# Nanobody against a mycobacterial VOC domain protein: what each mutation did at the interface

The target is a VOC domain-containing protein from Mycobacteriaceae, and the binder is a nanobody of 118 residues. Residues are numbered sequentially along each chain shown, so the nanobody positions don't follow an antibody scheme.

Target sequence: MAIELLAPNVEIGLVTTNLKPMVEFYENFLGLPFQGDLDFPGGTMRRYGLGSNVLKLVTLDEPPAAGAVAGGGPAAAGIRYFTIVVANVTATAEQVKAAGYDVAQELAEFAPVPGMGWMFVADPDGNWVELVGPLG

Starting design: QVKLEESGGGLVQAGGSLRLSCAASGSDTEFAVMGWFRQAPGKEREFVADIITGNGKTYYADSVKGRFTIYRDNYKNTVYLQMNSLKPEDTAVYYCNALILEEFKFYWGQGTQVTVSS

Co-folded model of the target and the binder:
């Protein structure tokens, strides 16, 4: 018997010691709607909506011993990236380059689904974000 | 079964205009994107234009910007391509496509021929 979900969604927490640039990336560049800050014992989460999902930038009162592991899937096992579906990935790729963010993997067509493209951008902490959507 | 049917192609003189239509049927699921690609003989299929159904935002290939306009009719699940100031270089088979995001799949029409004579 599977657990009973209240609603279909996922929330992702990114722990960071580099909040200002991370806010610039997720709020200003990606345009994720800010939903508010929520304090908890040991830290604060800054919450951003993505449909029914939530991305949280988490700052801890006691910083973690190690920083983020850069390099996506090739670098280490574990949660290495997440995917955001965009309206036009060709245009988004141009915006990523114009903004000066690190293109971790250049735009390519996703061969199993002709017309769909994919790329990876690294956020300021080096976390990989996959951008997927219609080519054009 | 999803079907996309293009119409409105034909022969037109350079500088003229045509309006292509693409009627979608056979889906209970809303299309996330509807658009047009074209393929000239001996060339790869290339993007022309598309429209995001949720917010109406449009995207165009550089070669058609300012000359072509894409729009849709929500009531008929139909997308249109108004093609103005046509050039011989616009000669191609024009294909409609539509994305069902929940299936992560594009559906494609059979194409309609556009021929622009000088």

The starting nanobody sat on a largely nonpolar surface of the target. From CDR3, Phe104 packed against target Phe110, Val113, Met116 and Val132, Phe106 against Gly115, Met116 and Pro134, and Leu99 against Met116. From CDR2, Tyr59 covered Ala87, Asn88 and Ala91, with Ile52 also on Ala87. Val33 in CDR1 met Pro134, and framework Phe47 met Gly136.

Both the structures and the outcomes below were computed, not measured. Each design was compared with the template, meaning the best design up to that point.

## p.Tyr59Thr with p.Phe104Tyr

This design changed two aromatic contacts. In the template, Tyr59 lay on target Ala87, Asn88 and Ala91, while Phe104 filled the space around Phe110, Val113, Met116 and Val132. The pair is predicted to weaken binding, so the template stayed. Neither new side chain could be placed reliably. Threonine is much smaller than tyrosine, which may have left the Ala87 to Ala91 patch poorly covered, but the two effects can't be separated.

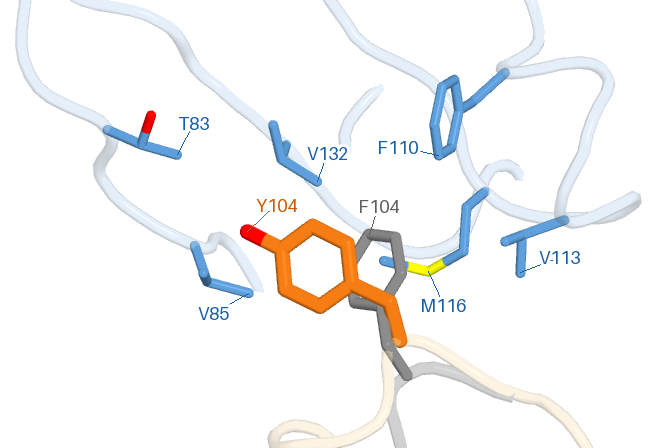
Close-up of p.Phe104Tyr, old side chain gray and new one orange, with target Thr83, Val85, Phe110, Val113, Met116 and Val132 in blue. Throughout, dashed lines are the polar contacts of just the one model drawn; the discussion ignores those that don't recur across predictions.

## p.Leu99Ser with p.Leu101Tyr

Both mutations fell in CDR3. Leu99 packed on target Met116, and Leu101 made only slight contact with Val85. The design ranked far lower than the template, which was kept. The model gave no dependable position for Ser99 or Tyr101. A small polar serine probably suits the nonpolar surroundings of Met116 less well than leucine, though the tyrosine may share the blame.

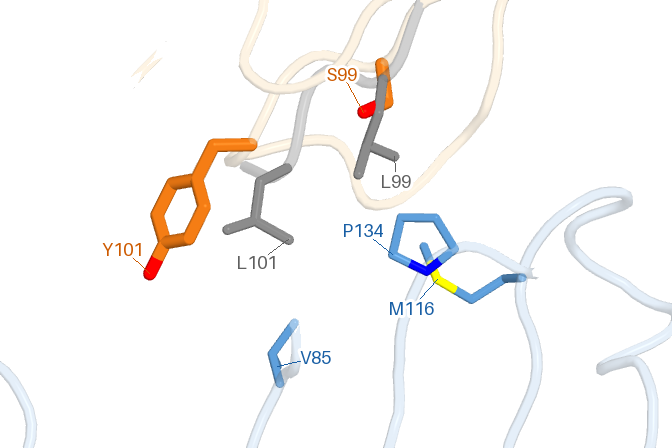
Close-up of p.Leu101Tyr and p.Leu99Ser, laid onto the earlier design's pose, with target Val85, Met116 and Pro134.

## p.Tyr59Phe with p.Leu101Phe

Here Tyr59, on target Ala87, Asn88 and Ala91, lost only its hydroxyl, while Leu101, lightly touching Val85, became a larger aromatic. This design ranked lower, and the template was unchanged. Phe101 did pack more firmly on Val85, but Phe59 kept Ala87 and Asn88 without Ala91. The missing hydroxyl may matter beside polar Asn88, though the pairing leaves that open.

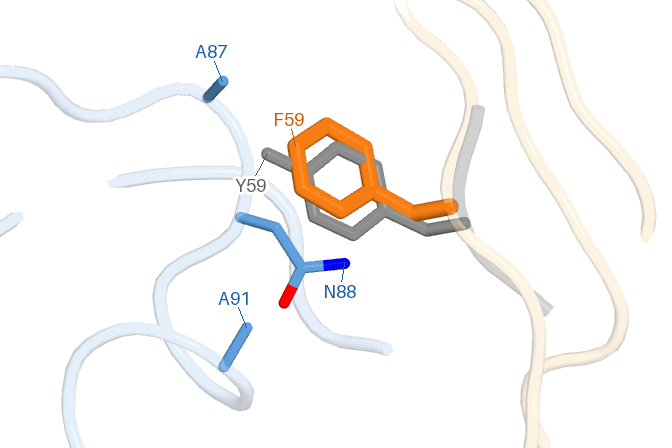
Close-up of p.Tyr59Phe with target Ala87, Asn88 and Ala91.

## p.Asp50Gly with p.Tyr59Pro

Both positions are in CDR2. Asp50 brushed target Asn88, Pro134 and Leu135, and Tyr59 held its usual place on Ala87, Asn88 and Ala91. Binding is predicted to weaken greatly, and the template remained in place. Neither replacement had a trustworthy position. Glycine has no side chain and proline is a small, rigid substitute for tyrosine, so lost coverage is a likely cause.

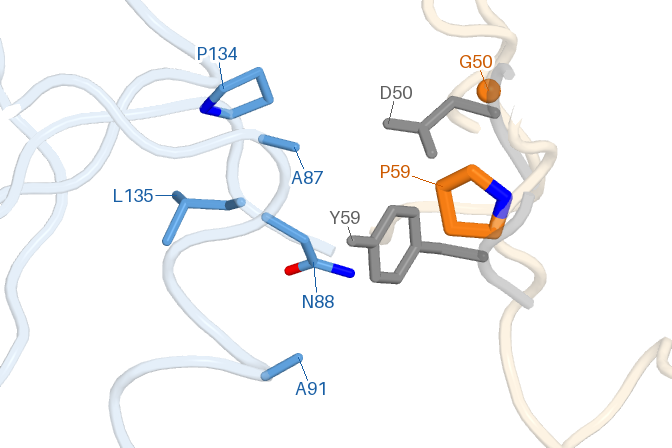
Close-up of p.Tyr59Pro and p.Asp50Gly with target Ala87, Asn88, Ala91, Pro134 and Leu135.

## p.Lys105Gln with p.Phe106Ile

These neighbors sit in CDR3. Lys105 only grazed target Val113, whereas Phe106 packed on Gly115, Met116 and Pro134. The design ranked higher and became the new template, carrying Gln105 and Ile106.

Gln105 still only grazed Val113. Ile106 kept Gly115 and Met116 and added Val113, while Leu99 picked up Pro134, and the side chain of Trp108 formed a hydrogen bond to the backbone of Pro114. Isoleucine's compact, branched shape may fit this nonpolar spot better than a flat ring, although the glutamine could have contributed.

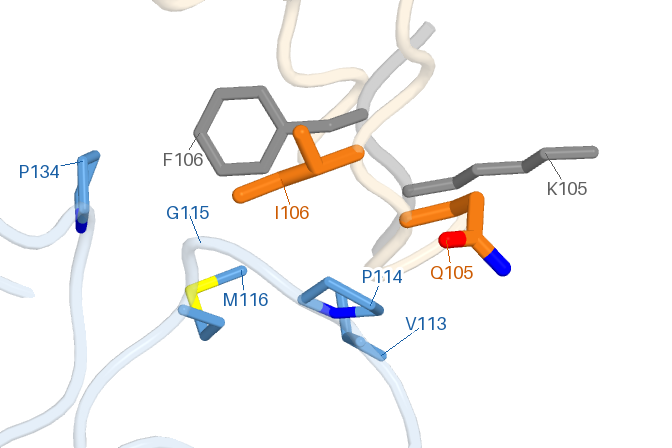
Close-up of p.Phe106Ile and p.Lys105Gln with target Val113, Pro114, Gly115, Met116 and Pro134.

## p.Tyr59Arg with p.Phe104Leu

In the new template, Tyr59 packed on target Asn88 and Ala91, and Phe104 still covered Phe110, Val113, Met116 and Val132. This design is predicted to bind far more weakly, so the template held. Both new side chains lacked a reliable position. Arginine brings a positive charge to a patch made partly of small alanines, a plausible penalty, but the loss of the Phe104 ring came with it.

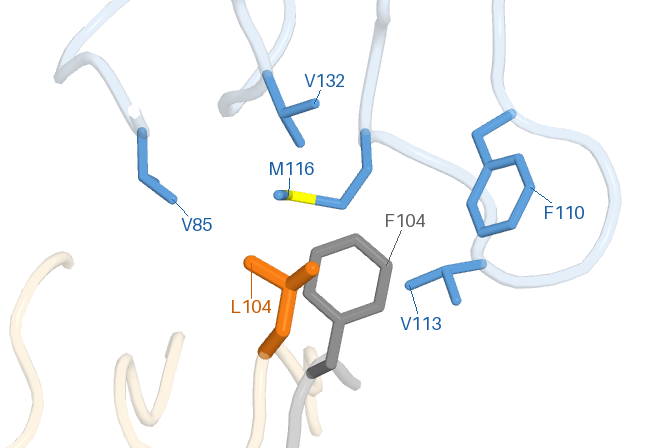
Close-up of p.Phe104Leu with target Val85, Phe110, Val113, Met116 and Val132.

## p.Tyr59Phe with p.Ile106Leu

Tyr59 again lost its hydroxyl, this time alongside a swap at Ile106, which packed on target Val113, Gly115 and Met116. The result was a much lower rank, and the template didn't change. The model was unsure where either new side chain belonged. Leucine matches isoleucine in size and greasiness but branches differently, so shape may be what counted at 106.

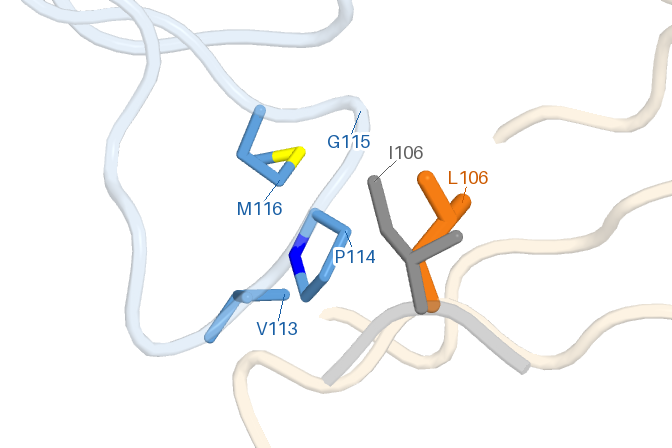
Close-up of p.Ile106Leu with target Val113, Pro114, Gly115 and Met116.

## p.Phe31Ile with p.Ile52Val

Phe31, in CDR1, had no steady contact with the target. Ile52, in CDR2, packed on target Ala87. Together the mutations are predicted to strengthen binding, and Ile31 and Val52 joined the template.

The contacts don't explain why. Ile31 still had no steady partner, and Val52, one carbon shorter, touched Ala87 only lightly. Neither mutation can be credited separately.

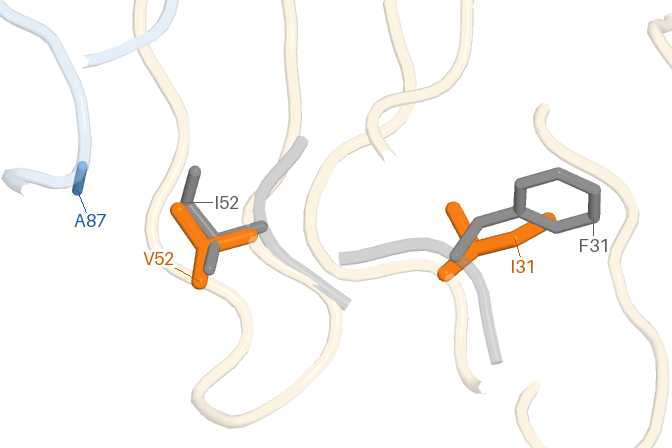
Close-up of p.Ile52Val and p.Phe31Ile with target Ala87.

## p.Asp50Tyr with p.Tyr59Asn

This design put a tyrosine at 50, where Asp50 had skimmed target Asn88, Pro134 and Leu135, and removed the one at 59, which packed on Ala87, Asn88 and Ala91. It ranked far below the template, which was retained. Tyr50 took over Ala87 and Asn88, but Asn59 merely brushed Asn88. Val33 also lost Pro134, and Trp108 lost its packing on Pro114. A bulky ring at 50 may have disturbed the way the nanobody sat.

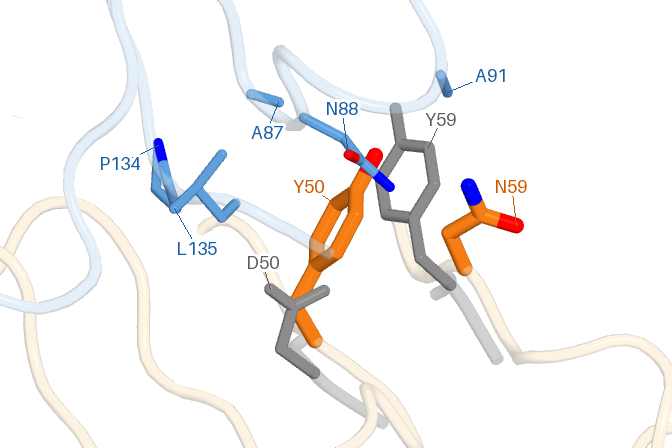
Close-up of p.Tyr59Asn and p.Asp50Tyr with target Ala87, Asn88, Ala91, Pro134 and Leu135.

## p.Gln105Lys with p.Ile106Leu

Position 105 returned to its original lysine, while Ile106, on target Val113, Gly115 and Met116, became leucine. Predicted binding dropped sharply, leaving the template as it was. Lys105 grazed Val113 just as Gln105 had, but Leu106 held only Gly115. Leu99 gained Met116, yet Trp108 lost both its packing on Pro114 and its hydrogen bond to that residue's backbone. Leucine's different branching again looks like a poorer fit, with the lysine's share unknown.

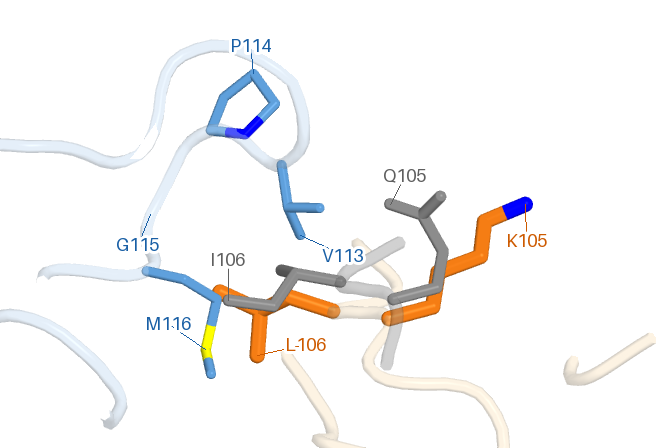
Close-up of p.Ile106Leu and p.Gln105Lys with target Val113, Pro114, Gly115 and Met116.

## p.Leu101Ile

This single mutation tested Leu101, which packed on target Val85 in the current template. The design ranked lower, so leucine stayed. Ile101 had no steady contact with the target, though Leu99 gained Met116. The two side chains are equal in size, so the position of the branch probably decided whether Val85 was reached.

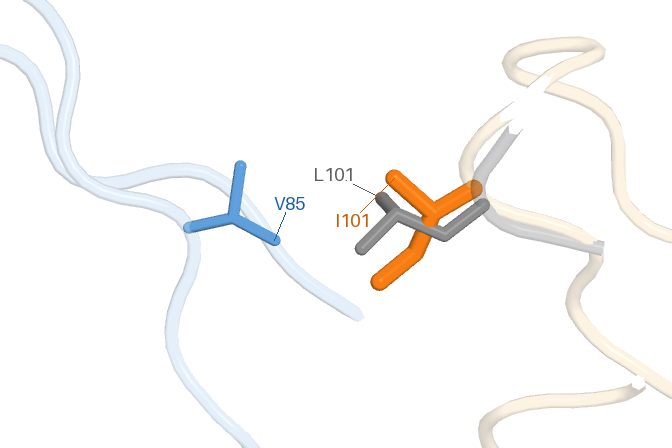
Close-up of p.Leu101Ile with target Val85.

## p.Asp50Lys with p.Ile106Gly

Asp50, lightly touching target Asn88, Pro134 and Leu135, had its charge reversed. Ile106, packed on Val113, Gly115 and Met116, lost its side chain altogether. The design is predicted to weaken binding by a wide margin, and the template was kept. Neither new residue was placed with confidence. Glycine has nothing with which to cover the nonpolar patch, a likely part of the loss, but the lysine may have added to it.

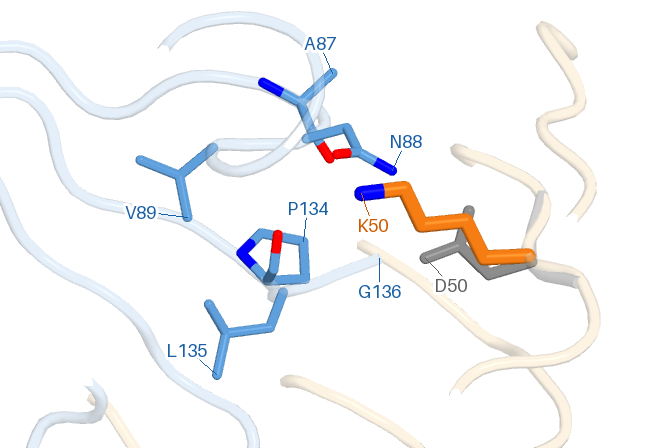
Close-up of p.Asp50Lys, laid onto the earlier design's pose, with target Ala87, Asn88, Val89, Pro134, Leu135 and Gly136.

## p.Tyr59Phe with p.Phe104Leu

Tyr59 packed on target Ala87, Asn88 and Ala91, and Phe104 on Phe110, Val113, Met116 and Val132. With both changed, the design fell below the template, which carried on. Phe59 kept all three partners. Leu104 held Met116 and Val132 and reached Val85, but gave up Phe110 and Val113. Without an aromatic ring, leucine may fill this pocket less completely.

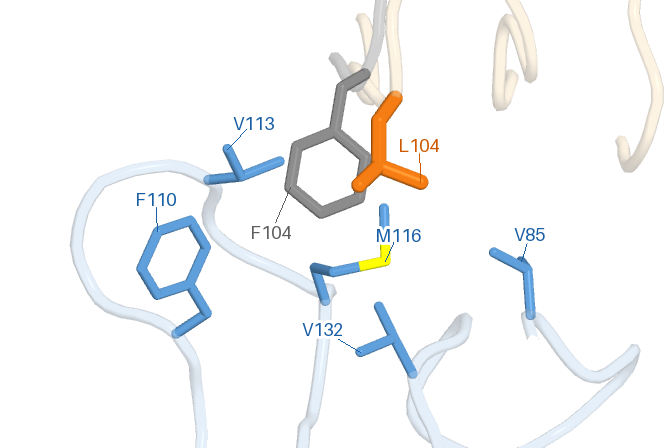
Close-up of p.Phe104Leu with target Val85, Phe110, Val113, Met116 and Val132.

## p.Asp50Glu with p.Tyr59Glu

Two glutamates entered CDR2. Asp50 had touched target Asn88, Pro134 and Leu135 lightly, and Tyr59 had packed on Ala87, Asn88 and Ala91. Binding is predicted to weaken, and the template was untouched. Glu50 settled on Asn88, while Glu59 only skimmed Asn88 and Ala91. A negative charge is probably a poor stand-in for an aromatic ring beside alanines.

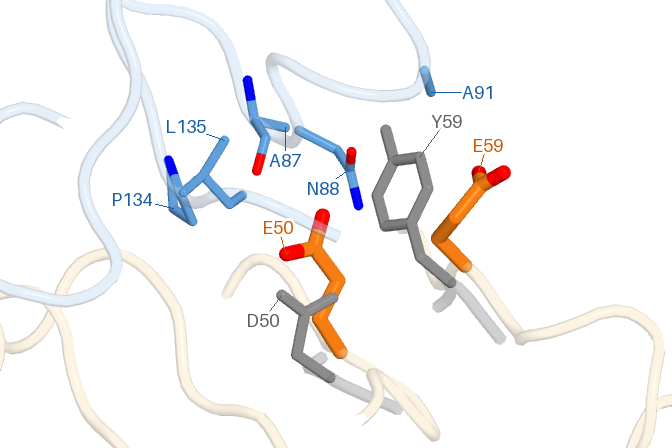
Close-up of p.Tyr59Glu and p.Asp50Glu with target Ala87, Asn88, Ala91, Pro134 and Leu135.

## p.Phe104Ile

Only Phe104 changed here, the residue packed among target Phe110, Val113, Met116 and Val132. The design ranked far lower, and phenylalanine remained in the template. Ile104 kept just a faint touch on Val113. As no other mutation was present, the loss belongs to this one, and the smaller, nonaromatic side chain probably couldn't fill the space.

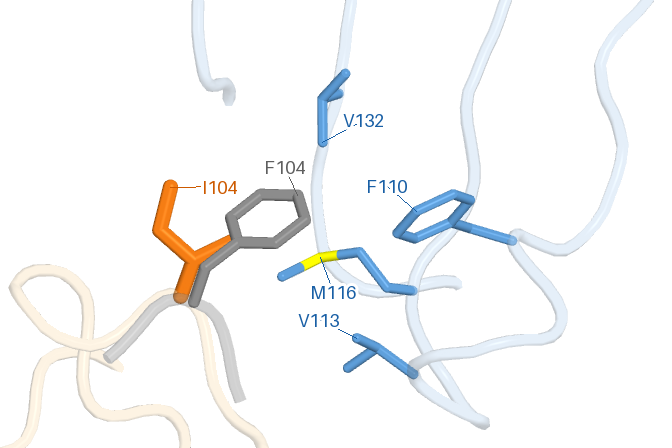
Close-up of p.Phe104Ile with target Phe110, Val113, Met116 and Val132.

## p.Leu99Phe

Another single mutation replaced Leu99, which packed on target Pro134 in the template. It is predicted to strengthen binding, and Phe99 was adopted. The new ring packed on Val85, Met116 and Pro134, while Phe104 lost Val113. The larger aromatic surface probably covers more of this nonpolar patch, outweighing that loss.

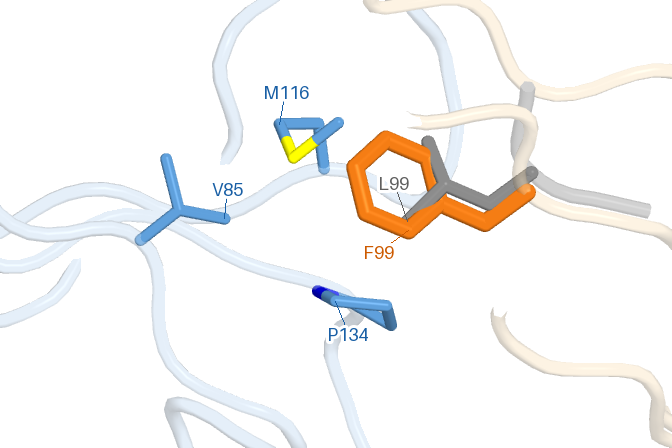
Close-up of p.Leu99Phe with target Val85, Met116 and Pro134.

## The final design

The last template was the best overall. It carried p.Phe31Ile, p.Ile52Val, p.Leu99Phe, p.Lys105Gln and p.Phe106Ile, and it ranked far higher than the starting design. Confidence in its modelled interface was moderate.

Final design: QVKLEESGGGLVQAGGSLRLSCAASGSDTEIAVMGWFRQAPGKEREFVADIVTGNGKTYYADSVKGRFTIYRDNYKNTVYLQMNSLKPEDTAVYYCNAFILEEFQIYWGQGTQVTVSS

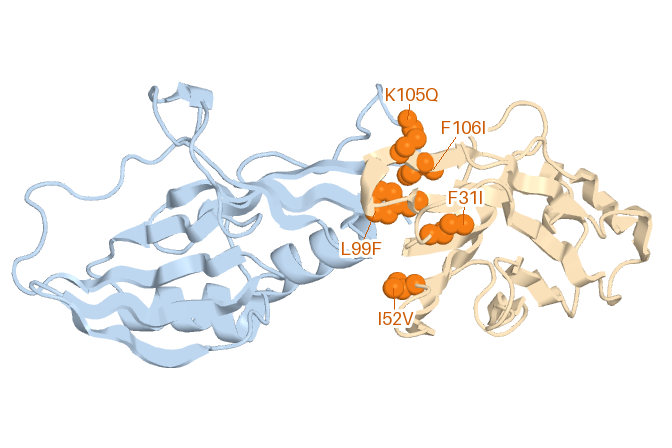
The whole final complex, target pale blue and nanobody pale orange, with the side chains that differ from the start as orange spheres.

## What this target wants from a binder

The predictions favor a nonpolar CDR3 with a specific shape at each position. Phenylalanine at 104 is the clearest need: isoleucine alone was far worse, and tyrosine and leucine also lost in paired designs. At 99, a large aromatic is favored, since phenylalanine improved on leucine by itself. Leucine suits 101, where isoleucine alone was worse and the aromatics failed in pairs. At 106, isoleucine is favored over phenylalanine, leucine and glycine, though always with a second mutation present.

In CDR2, Tyr59 is best kept. Every replacement ranked lower, including phenylalanine, which once kept all the contacts, but none was tested alone. Asp50 deserves the same caution, as glycine, tyrosine, lysine and glutamate all lost in company with a change at 59. Ile31 and Val52 helped as a pair for no visible reason, and the choice between lysine and glutamine at 105 is unresolved.

Val33, Phe47 and Trp108 also touch the target in the final model, on Pro134, Gly136 and Pro114, but were never varied. The predictions advise against small, polar or charged replacements in the nonpolar CDR3 contacts, and against assuming that side chains of equal size are interchangeable.